# Side-chain changes in a minibinder against FliS

The starting design was a 74-residue helical minibinder, modelled with its N-terminal loop and its second and third helices against the flagellar export chaperone FliS from the Bacteroidota/Chlorobiota group.

Target sequence: MKNPHLKYQQQTVMNASPMKIVVKLYDLAIQASWREDDKRLREILSTLIKGLNFDYEISGQLFSLYQYCQELSRKGEYQEIRELLEPLRDAWEQAANTHPVAVGQ

Starting design: QAAFFAFLSKEEAEEAAKNGDYELIRHSIRIAKLILKVLKKMLKEDDNDEEDEEDIKELMEMAEEYLKALEELQ

Co-folded model of the target and the binder:
């Protein structure tokens, strides 16, 4: 087992779900909310919006959520943004950590 | 999976390539490149502390590896 796990980005590389990239974008957005950095927060939310695949109904709901969070950021309502994003971030992280055991054959 | 985001997993990208559906792969590449562009811009900002820089760089490495893997399927 390689032991530089602090630098071990293999868990988030292509052998891992792209959900880990989404989780990290959420982490950056949440960090920006704590720093009250409206510009960075809205840019991350725009990136999430541009990454949506609108063939799926849930993507429309996420689009509306991210737009709402952008409005909240402009109003300085950063705690409400965290209340909306943190549960989703945790859900995506849980999904990213669930690996189909038999897939890699 | 994150099908509602345009990020194909490795397995999904390999399946798309087998089916000749390279448009899905190109879309994922475009989004990975967008993420990298945004992160590079953020990294250049003067107000990053050390933790911000490390978090941004970690995500850039993740996105770069993802992009490389997708490009190998084209």
């Amino acid at each position: 087992m390689k032991n530089p796990h602090l630098k071990y980005q293999q868990q988030t590389v292509m052998n891992a779900s792209p959900m880990k990239i989404v989780v990290k974008l959420y982490d950056l957005a949440i960090q920006a909310s704590w720093r009250e950095d409206d510009k960075r927060l809205r840019e991350i939310l725009s990136t999430l919006i541009k990454g949506l695949n609108f063939d799926y109904e849930i993507s429309g709901q996420l689009f509306s959520l991210y737009q709402y969070c952008q409005e909240l950021s402009r109003k300085g309502e950063y705690q409400e943004i965290r209340e909306l994003l943190e549960p989703l971030r945790d859900a995506w992280e849980q999904a990213a950590n669930t690996h189909p055991v038999a897939v890699g054959q | 999976q994150a099908a509602f985001f345009a990020f194909l997993s490795k397995e999904e990208a390999e399946e798309a390539a087998k089916n000749g559906d390279y448009e899905l792969i190109r879309h994922s590449i475009r989004i990975a490149k967008l993420i990298l562009k945004v992160l590079k811009k953020m990294l250049k900002e003067d107000d990053n502390d050390e933790e911000d820089e490390e978090d941004i760089k970690e995500l850039m490495e993740m996105a770069e590896e993802y992009l490389k893997a997708l490009e190998e399927l084209q």

In the binder's N-terminal loop, Phe4 lay among FliS Tyr56, Ile58, Leu62 and Trp92. The binder's helices covered FliS Ile21 and Leu25, while acidic residues around the turn between them faced FliS Arg35 and Arg40. Below, target residues carry the prefix FliS, and all others belong to the binder.

All structures and binding changes were computed, not measured. Each mutant was made from the best design so far, the incumbent, and compared with it.

## 1. Asp52 to Glu

Changing Asp52 to Glu strengthened predicted binding, and the mutant became the incumbent. This third-helix position kept its salt bridge to FliS Arg35, and Leu34 gained contact with FliS Thr47. The longer acid may reach the arginine more comfortably.

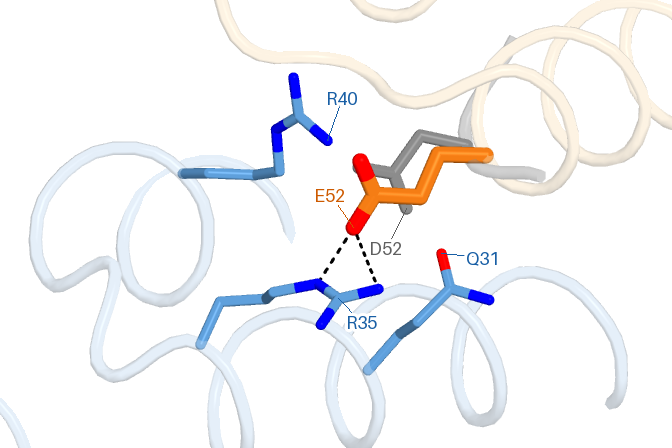
Asp52 (gray) to Glu (orange), with FliS Gln31, Arg35 and Arg40 in blue. Throughout, dashed lines are the polar contacts of just the one model drawn; the discussion ignores those that don't recur across predictions.

## 2. Phe4 to Glu, Glu45 to Thr

With Phe4 changed to Glu and Glu45 to Thr, computed binding went down. Position 4 lost its hydrogen bonds to FliS Asn53 and Ser59 and its packing against FliS Leu62 and Trp92, while Thr45 gave up a salt bridge to FliS Arg40. A carboxylate probably suits the hydrophobic patch poorly, though either change could be responsible.

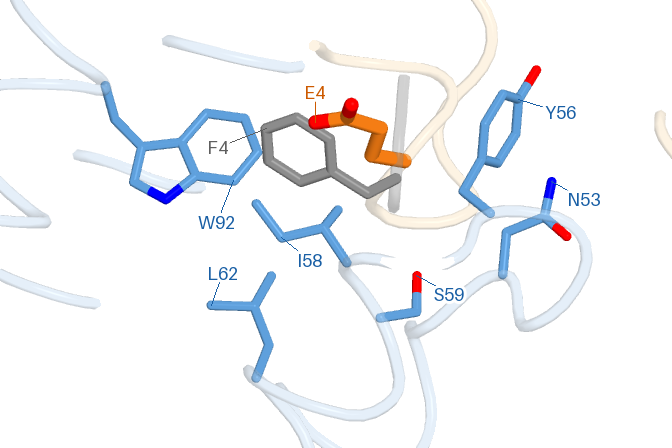
Phe4 to Glu, with FliS Asn53, Leu62 and Trp92.

## 3. Phe7 to Met, Lys41 to Arg

Predicted affinity increased when Phe7 became Met and Lys41 became Arg, and both were carried forward. In the loop, Met7 kept the ring's contact with FliS Pro18 but not those with FliS Ile21 and Val22. On the second helix, Arg41 preserved the salt bridge to FliS Glu43. These contacts do not explain the gain.

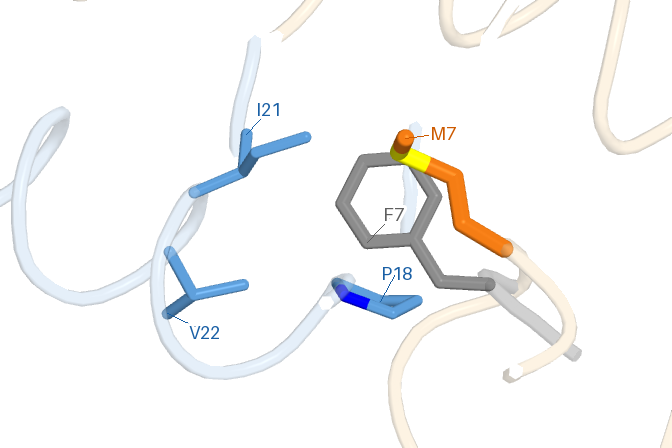
Phe7 to Met, beside FliS Pro18, Ile21 and Val22.

## 4. Phe4 to Tyr, Phe5 to Tyr, Ala6 to Ile, Met7 to Phe

Changing Phe4 and Phe5 to Tyr, Ala6 to Ile and Met7 back to Phe weakened predicted binding. Tyr4 made no lasting contact, and Tyr5 took over its backbone pairing with FliS Asn53 and its packing against FliS Trp92. Ile6 met FliS Val22, previously a partner of Phe5, suggesting that the loop had slipped by one residue.

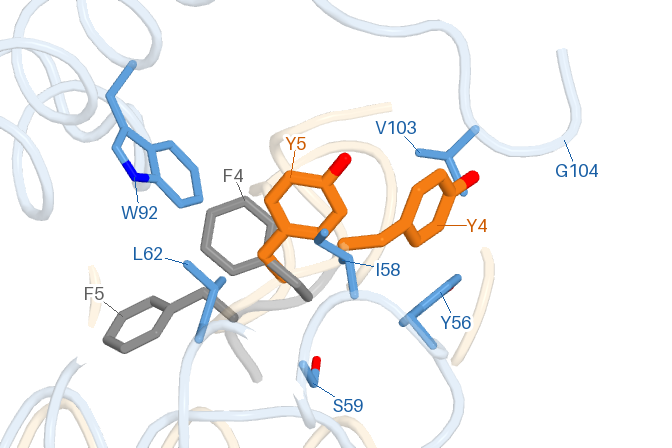
Phe4 and Phe5 to Tyr, with FliS Ile58, Leu62 and Trp92.

## 5. Phe4 to Lys, Lys10 to Ile, Ile35 to Leu, Met62 to Ile

Computed binding fell steeply on changing Phe4 to Lys, Lys10 to Ile, Ile35 to Leu and Met62 to Ile. The binder could not be placed reliably, so its new contacts are unknown. A charge facing the hydrophobic site of Phe4 is one plausible cause.

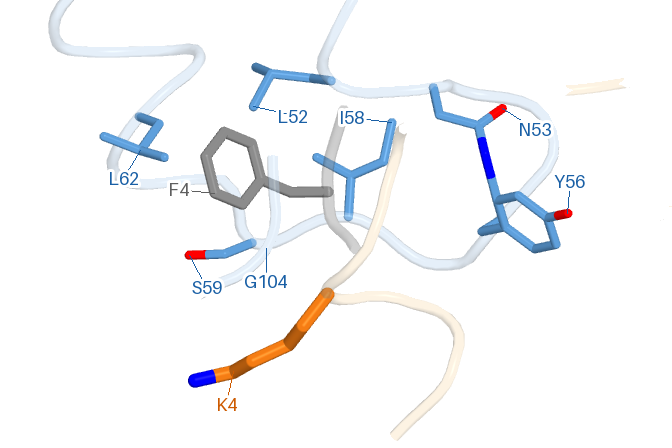
Phe4 to Lys, with FliS Tyr56, Ile58 and Leu62.

## 6. Asp55 to Gly, Ala69 to Arg

Changing Asp55 to Gly and Ala69 to Arg left predicted affinity about level, and the incumbent stayed. Gly55 lost the hydrogen bond to FliS Gln31 and only grazed FliS Leu28, so that bond appears dispensable. Position 69, further along the third helix, had no persistent contact in either form.

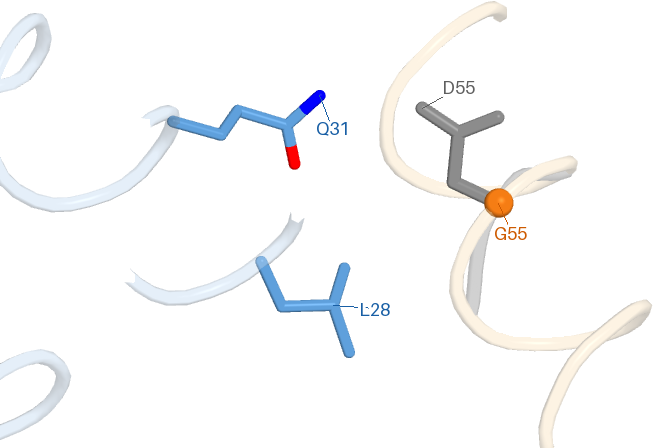
Asp55 to Gly, near FliS Leu28 and Gln31.

## 7. Phe4 to Leu, Arg41 to Tyr

The mutant combining Phe4 to Leu with Arg41 to Tyr had much weaker predicted binding. Of the phenylalanine's partners, Leu4 retained only FliS Trp92. Tyr41, being uncharged, lost the salt bridge to FliS Glu43 and merely brushed FliS Lys39. Both losses may have contributed.

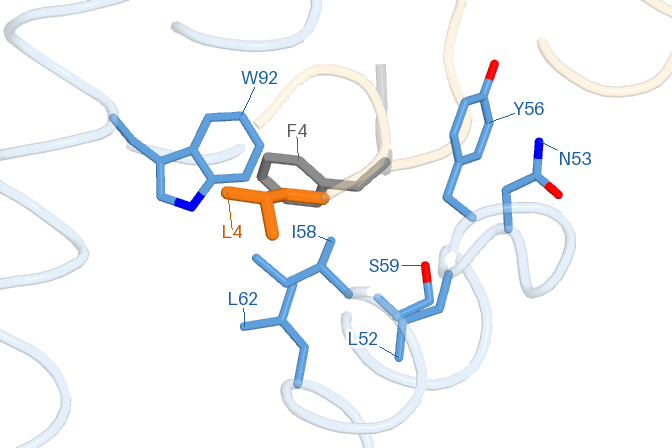
Phe4 to Leu, with FliS Ile58, Leu62 and Trp92.

## 8. Ile31 to Phe

Ile31 to Phe made little difference to computed binding and was not kept. The ring, on the second helix, retained contact with FliS Gly51 and reached FliS Thr47. Met42 and Glu45 lost polar contacts with FliS Arg40, perhaps offsetting the added packing.

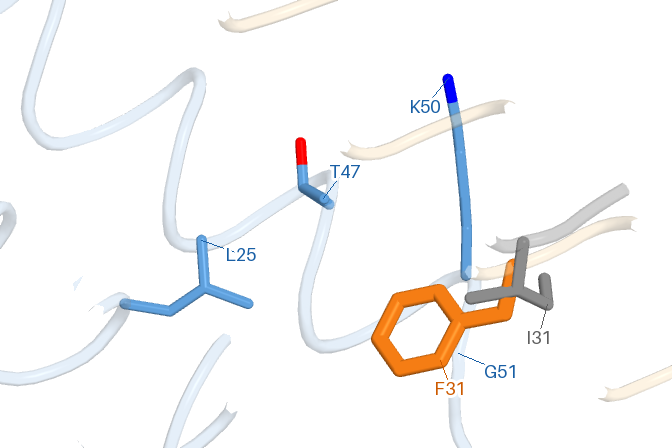
Ile31 to Phe, beside FliS Thr47 and Gly51.

## 9. Ile35 to Phe

Predicted affinity decreased sharply when Ile35 became Phe. The isoleucine, on the second helix, had rested against FliS Leu25, whereas the ring also touched FliS Ile21 and Thr47. Wider contact did not help, possibly because the ring altered how the helices seated.

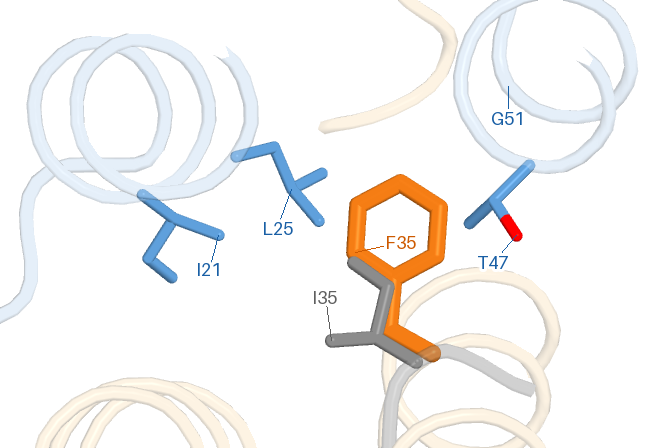
Ile35 to Phe, with FliS Ile21, Leu25 and Thr47.

## 10. Asn48 to Trp

Changing Asn48 to Trp sent computed binding far down. In the turn between the second and third helices, a hydrogen bond to FliS Arg40 gave way to packing, and Met42 lost its backbone hydrogen bond to that arginine. A small polar residue seems better suited here.

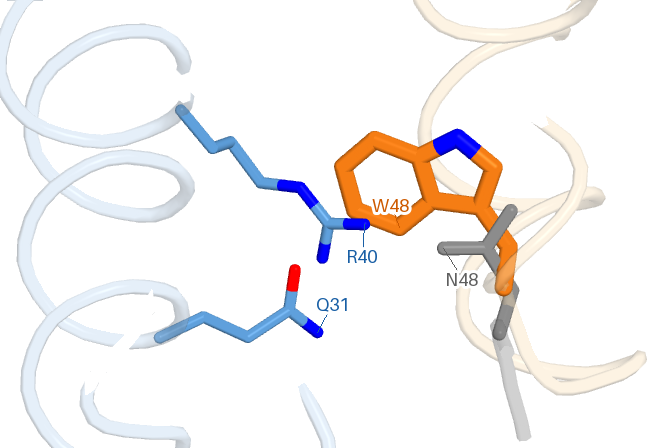
Asn48 to Trp, near FliS Gln31 and Arg40.

## 11. Ile35 to Met

Ile35 to Met made predicted binding much weaker. Methionine kept contact with FliS Leu25 and added FliS Ile21, while Val38 parted from FliS Glu43. Hydrophobicity alone was apparently no substitute for isoleucine's compact, branched shape.

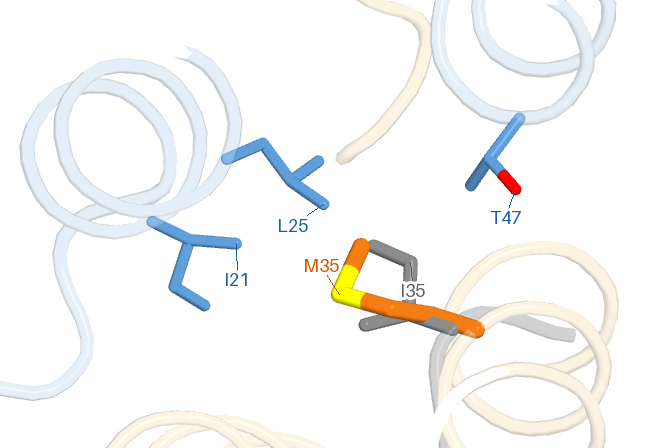
Ile35 to Met, with FliS Ile21, Leu25 and Thr47.

## 12. Phe4 to Leu, Ile35 to Val, Asp55 to Leu, Tyr66 to Leu

Predicted affinity decreased greatly with Phe4, Asp55 and Tyr66 changed to Leu and Ile35 to Val. Leu4 no longer reached FliS Ser59 or Leu62, Val35 lost FliS Leu25, and Leu66 lost FliS Ile21. Leu55 exchanged its hydrogen bond for packing against FliS Lys24, Asp27 and Leu28. The smaller side chains may have underfilled the interface, but their effects cannot be separated.

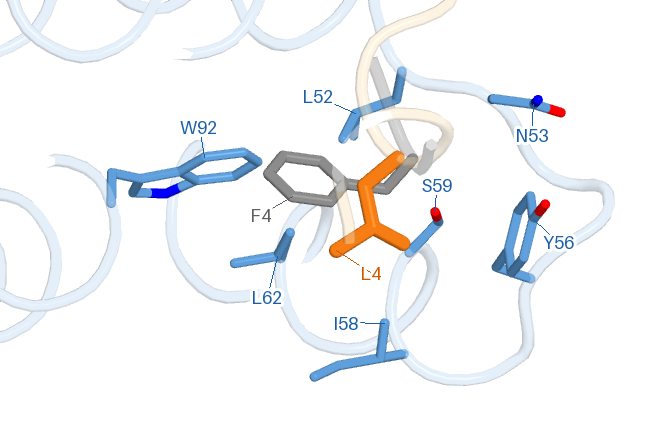
Phe4 to Leu, with FliS Tyr56, Ile58 and Trp92.

## 13. Phe4 to Gln, Lys10 to Leu, Ile35 to Tyr, Val38 to Ser

Computed binding went down after changing Phe4 to Gln, Lys10 to Leu, Ile35 to Tyr and Val38 to Ser. Gln4 held only FliS Ile58, and Leu10 lost a marginal contact with FliS Met14. Tyr35 spread beyond FliS Leu25, and Ser38 left FliS Glu43 to hydrogen-bond with FliS Thr47. The whole binder also shifted, obscuring the cause.

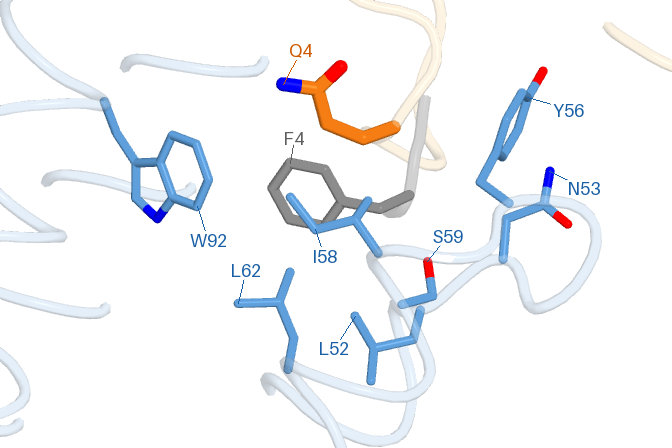
Phe4 to Gln, with FliS Asn53, Ile58 and Trp92.

## 14. Met62 to Phe

Predicted binding was weaker with Met62 changed to Phe. From the third helix, methionine had lain across FliS Ala16, Lys20, Ile21 and Lys24, but the ring met only FliS Lys20. A rigid aromatic group probably follows this surface less well.

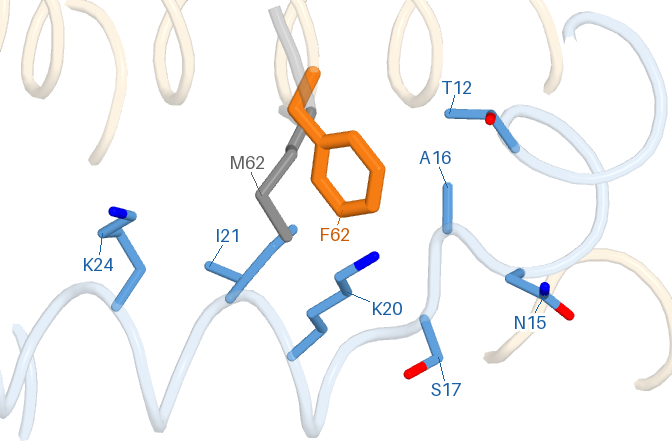
Met62 to Phe, with FliS Ala16, Lys20, Ile21 and Lys24.

## 15. Phe5 to Tyr, Ala6 to Lys, Ser9 to Thr, Ile31 to Phe

Changing Phe5 to Tyr, Ala6 to Lys, Ser9 to Thr and Ile31 to Phe increased predicted affinity, giving a new incumbent. Tyr5 kept its packing and added a hydrogen bond to FliS Tyr66. Lys6 added one to the backbone of FliS Lys50, and both touched FliS Leu52. Thr9, like serine, only skimmed FliS Pro18, and Phe31 again reached FliS Thr47. Since Phe31 alone had been neutral, the loop changes probably mattered, although none was isolated.

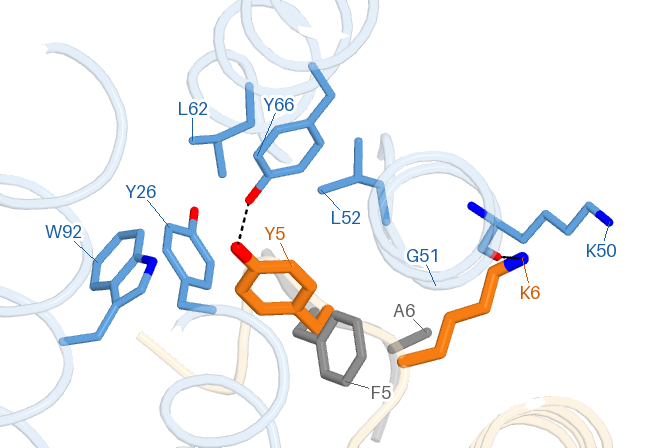
Phe5 to Tyr and Ala6 to Lys, with FliS Lys50, Leu52 and Tyr66.

## 16. Ile35 to Leu

Ile35 to Leu lowered computed binding. Leucine still lay against FliS Leu25, but neighbouring Leu34 lost FliS Thr47. Because the side chains are isomers, the result suggests that the position of the branch matters here.

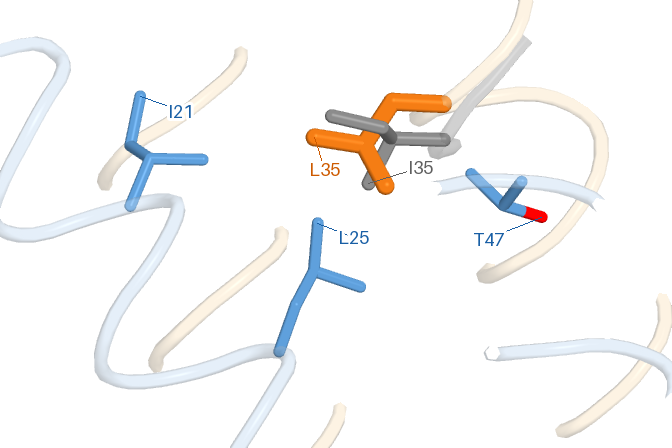
Ile35 to Leu, with FliS Ile21, Leu25 and Thr47.

## 17. Met62 to Val, Tyr66 to Gln

With Met62 changed to Val and Tyr66 to Gln, predicted binding was far weaker. Val62 kept FliS Ile21 but lost FliS Lys20 and Lys24, and Gln66 abandoned the tyrosine's contacts with FliS Pro18 and Ile21. Together they probably left this nonpolar patch poorly covered.

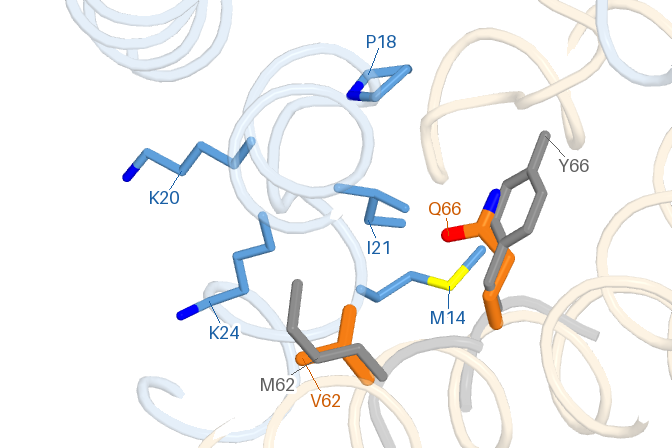
Met62 to Val and Tyr66 to Gln, with FliS Pro18, Lys20, Ile21 and Lys24.

## 18. Asp55 to Thr, Met62 to Ile

Changing Asp55 to Thr and Met62 to Ile left computed binding essentially unchanged, and the incumbent stood. Thr55 preserved the hydrogen bond to FliS Gln31 and added packing against FliS Leu28. Ile62, like Val62, retained only FliS Ile21, hinting that the preceding mutant suffered mainly from losing the binder's Tyr66.

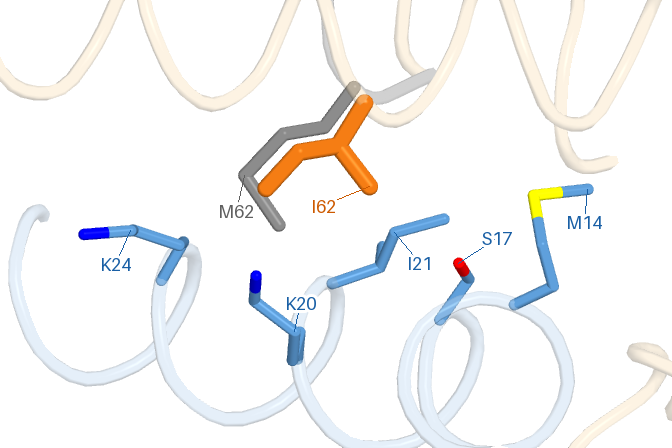
Met62 to Ile, with FliS Lys20, Ile21 and Lys24.

## The final design and what FliS favors

Mutant 15 was the best overall, with far stronger predicted binding than the start. It carried Phe5 to Tyr, Ala6 to Lys, Phe7 to Met, Ser9 to Thr, Ile31 to Phe, Lys41 to Arg and Asp52 to Glu.

Final design: QAAFYKMLTKEEAEEAAKNGDYELIRHSIRFAKLILKVLKRMLKEDDNDEEEEEDIKELMEMAEEYLKALEELQ

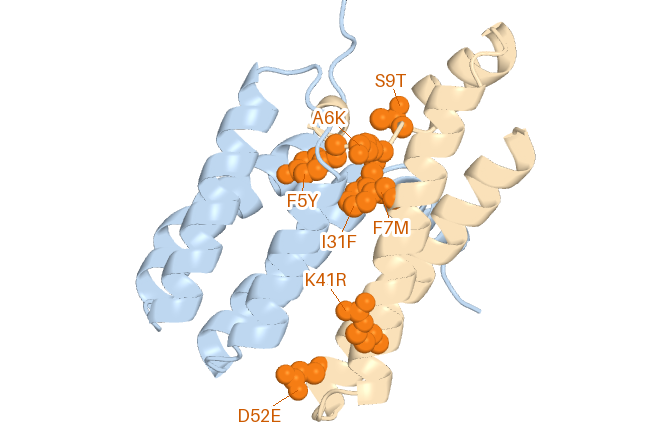
The final complex, with FliS pale blue, the binder pale orange and the side chains that differ from the start as orange spheres.

The predictions favor an N-terminal loop that pairs its backbone with FliS Gly51 and Asn53, sets Phe4 against FliS Ile58 and Trp92, and offers hydrogen bonds from Tyr5 and Lys6. On the helices, they favor Ile35 against FliS Leu25, an aliphatic residue such as Met at position 62, and Tyr66 over FliS Pro18 and Ile21. Around the turn, they favor a positive charge at position 41 for FliS Glu43, with Asn48 and Glu52 facing the target's arginines. Positions 31, 55 and 69 appear more tolerant.

The predictions argue against replacing Ile35, even conservatively, and against bulky aromatics at positions 48 and 62. Phe4 also seems best retained, since every mutant lacking it had weaker predicted binding, although each carried other changes too.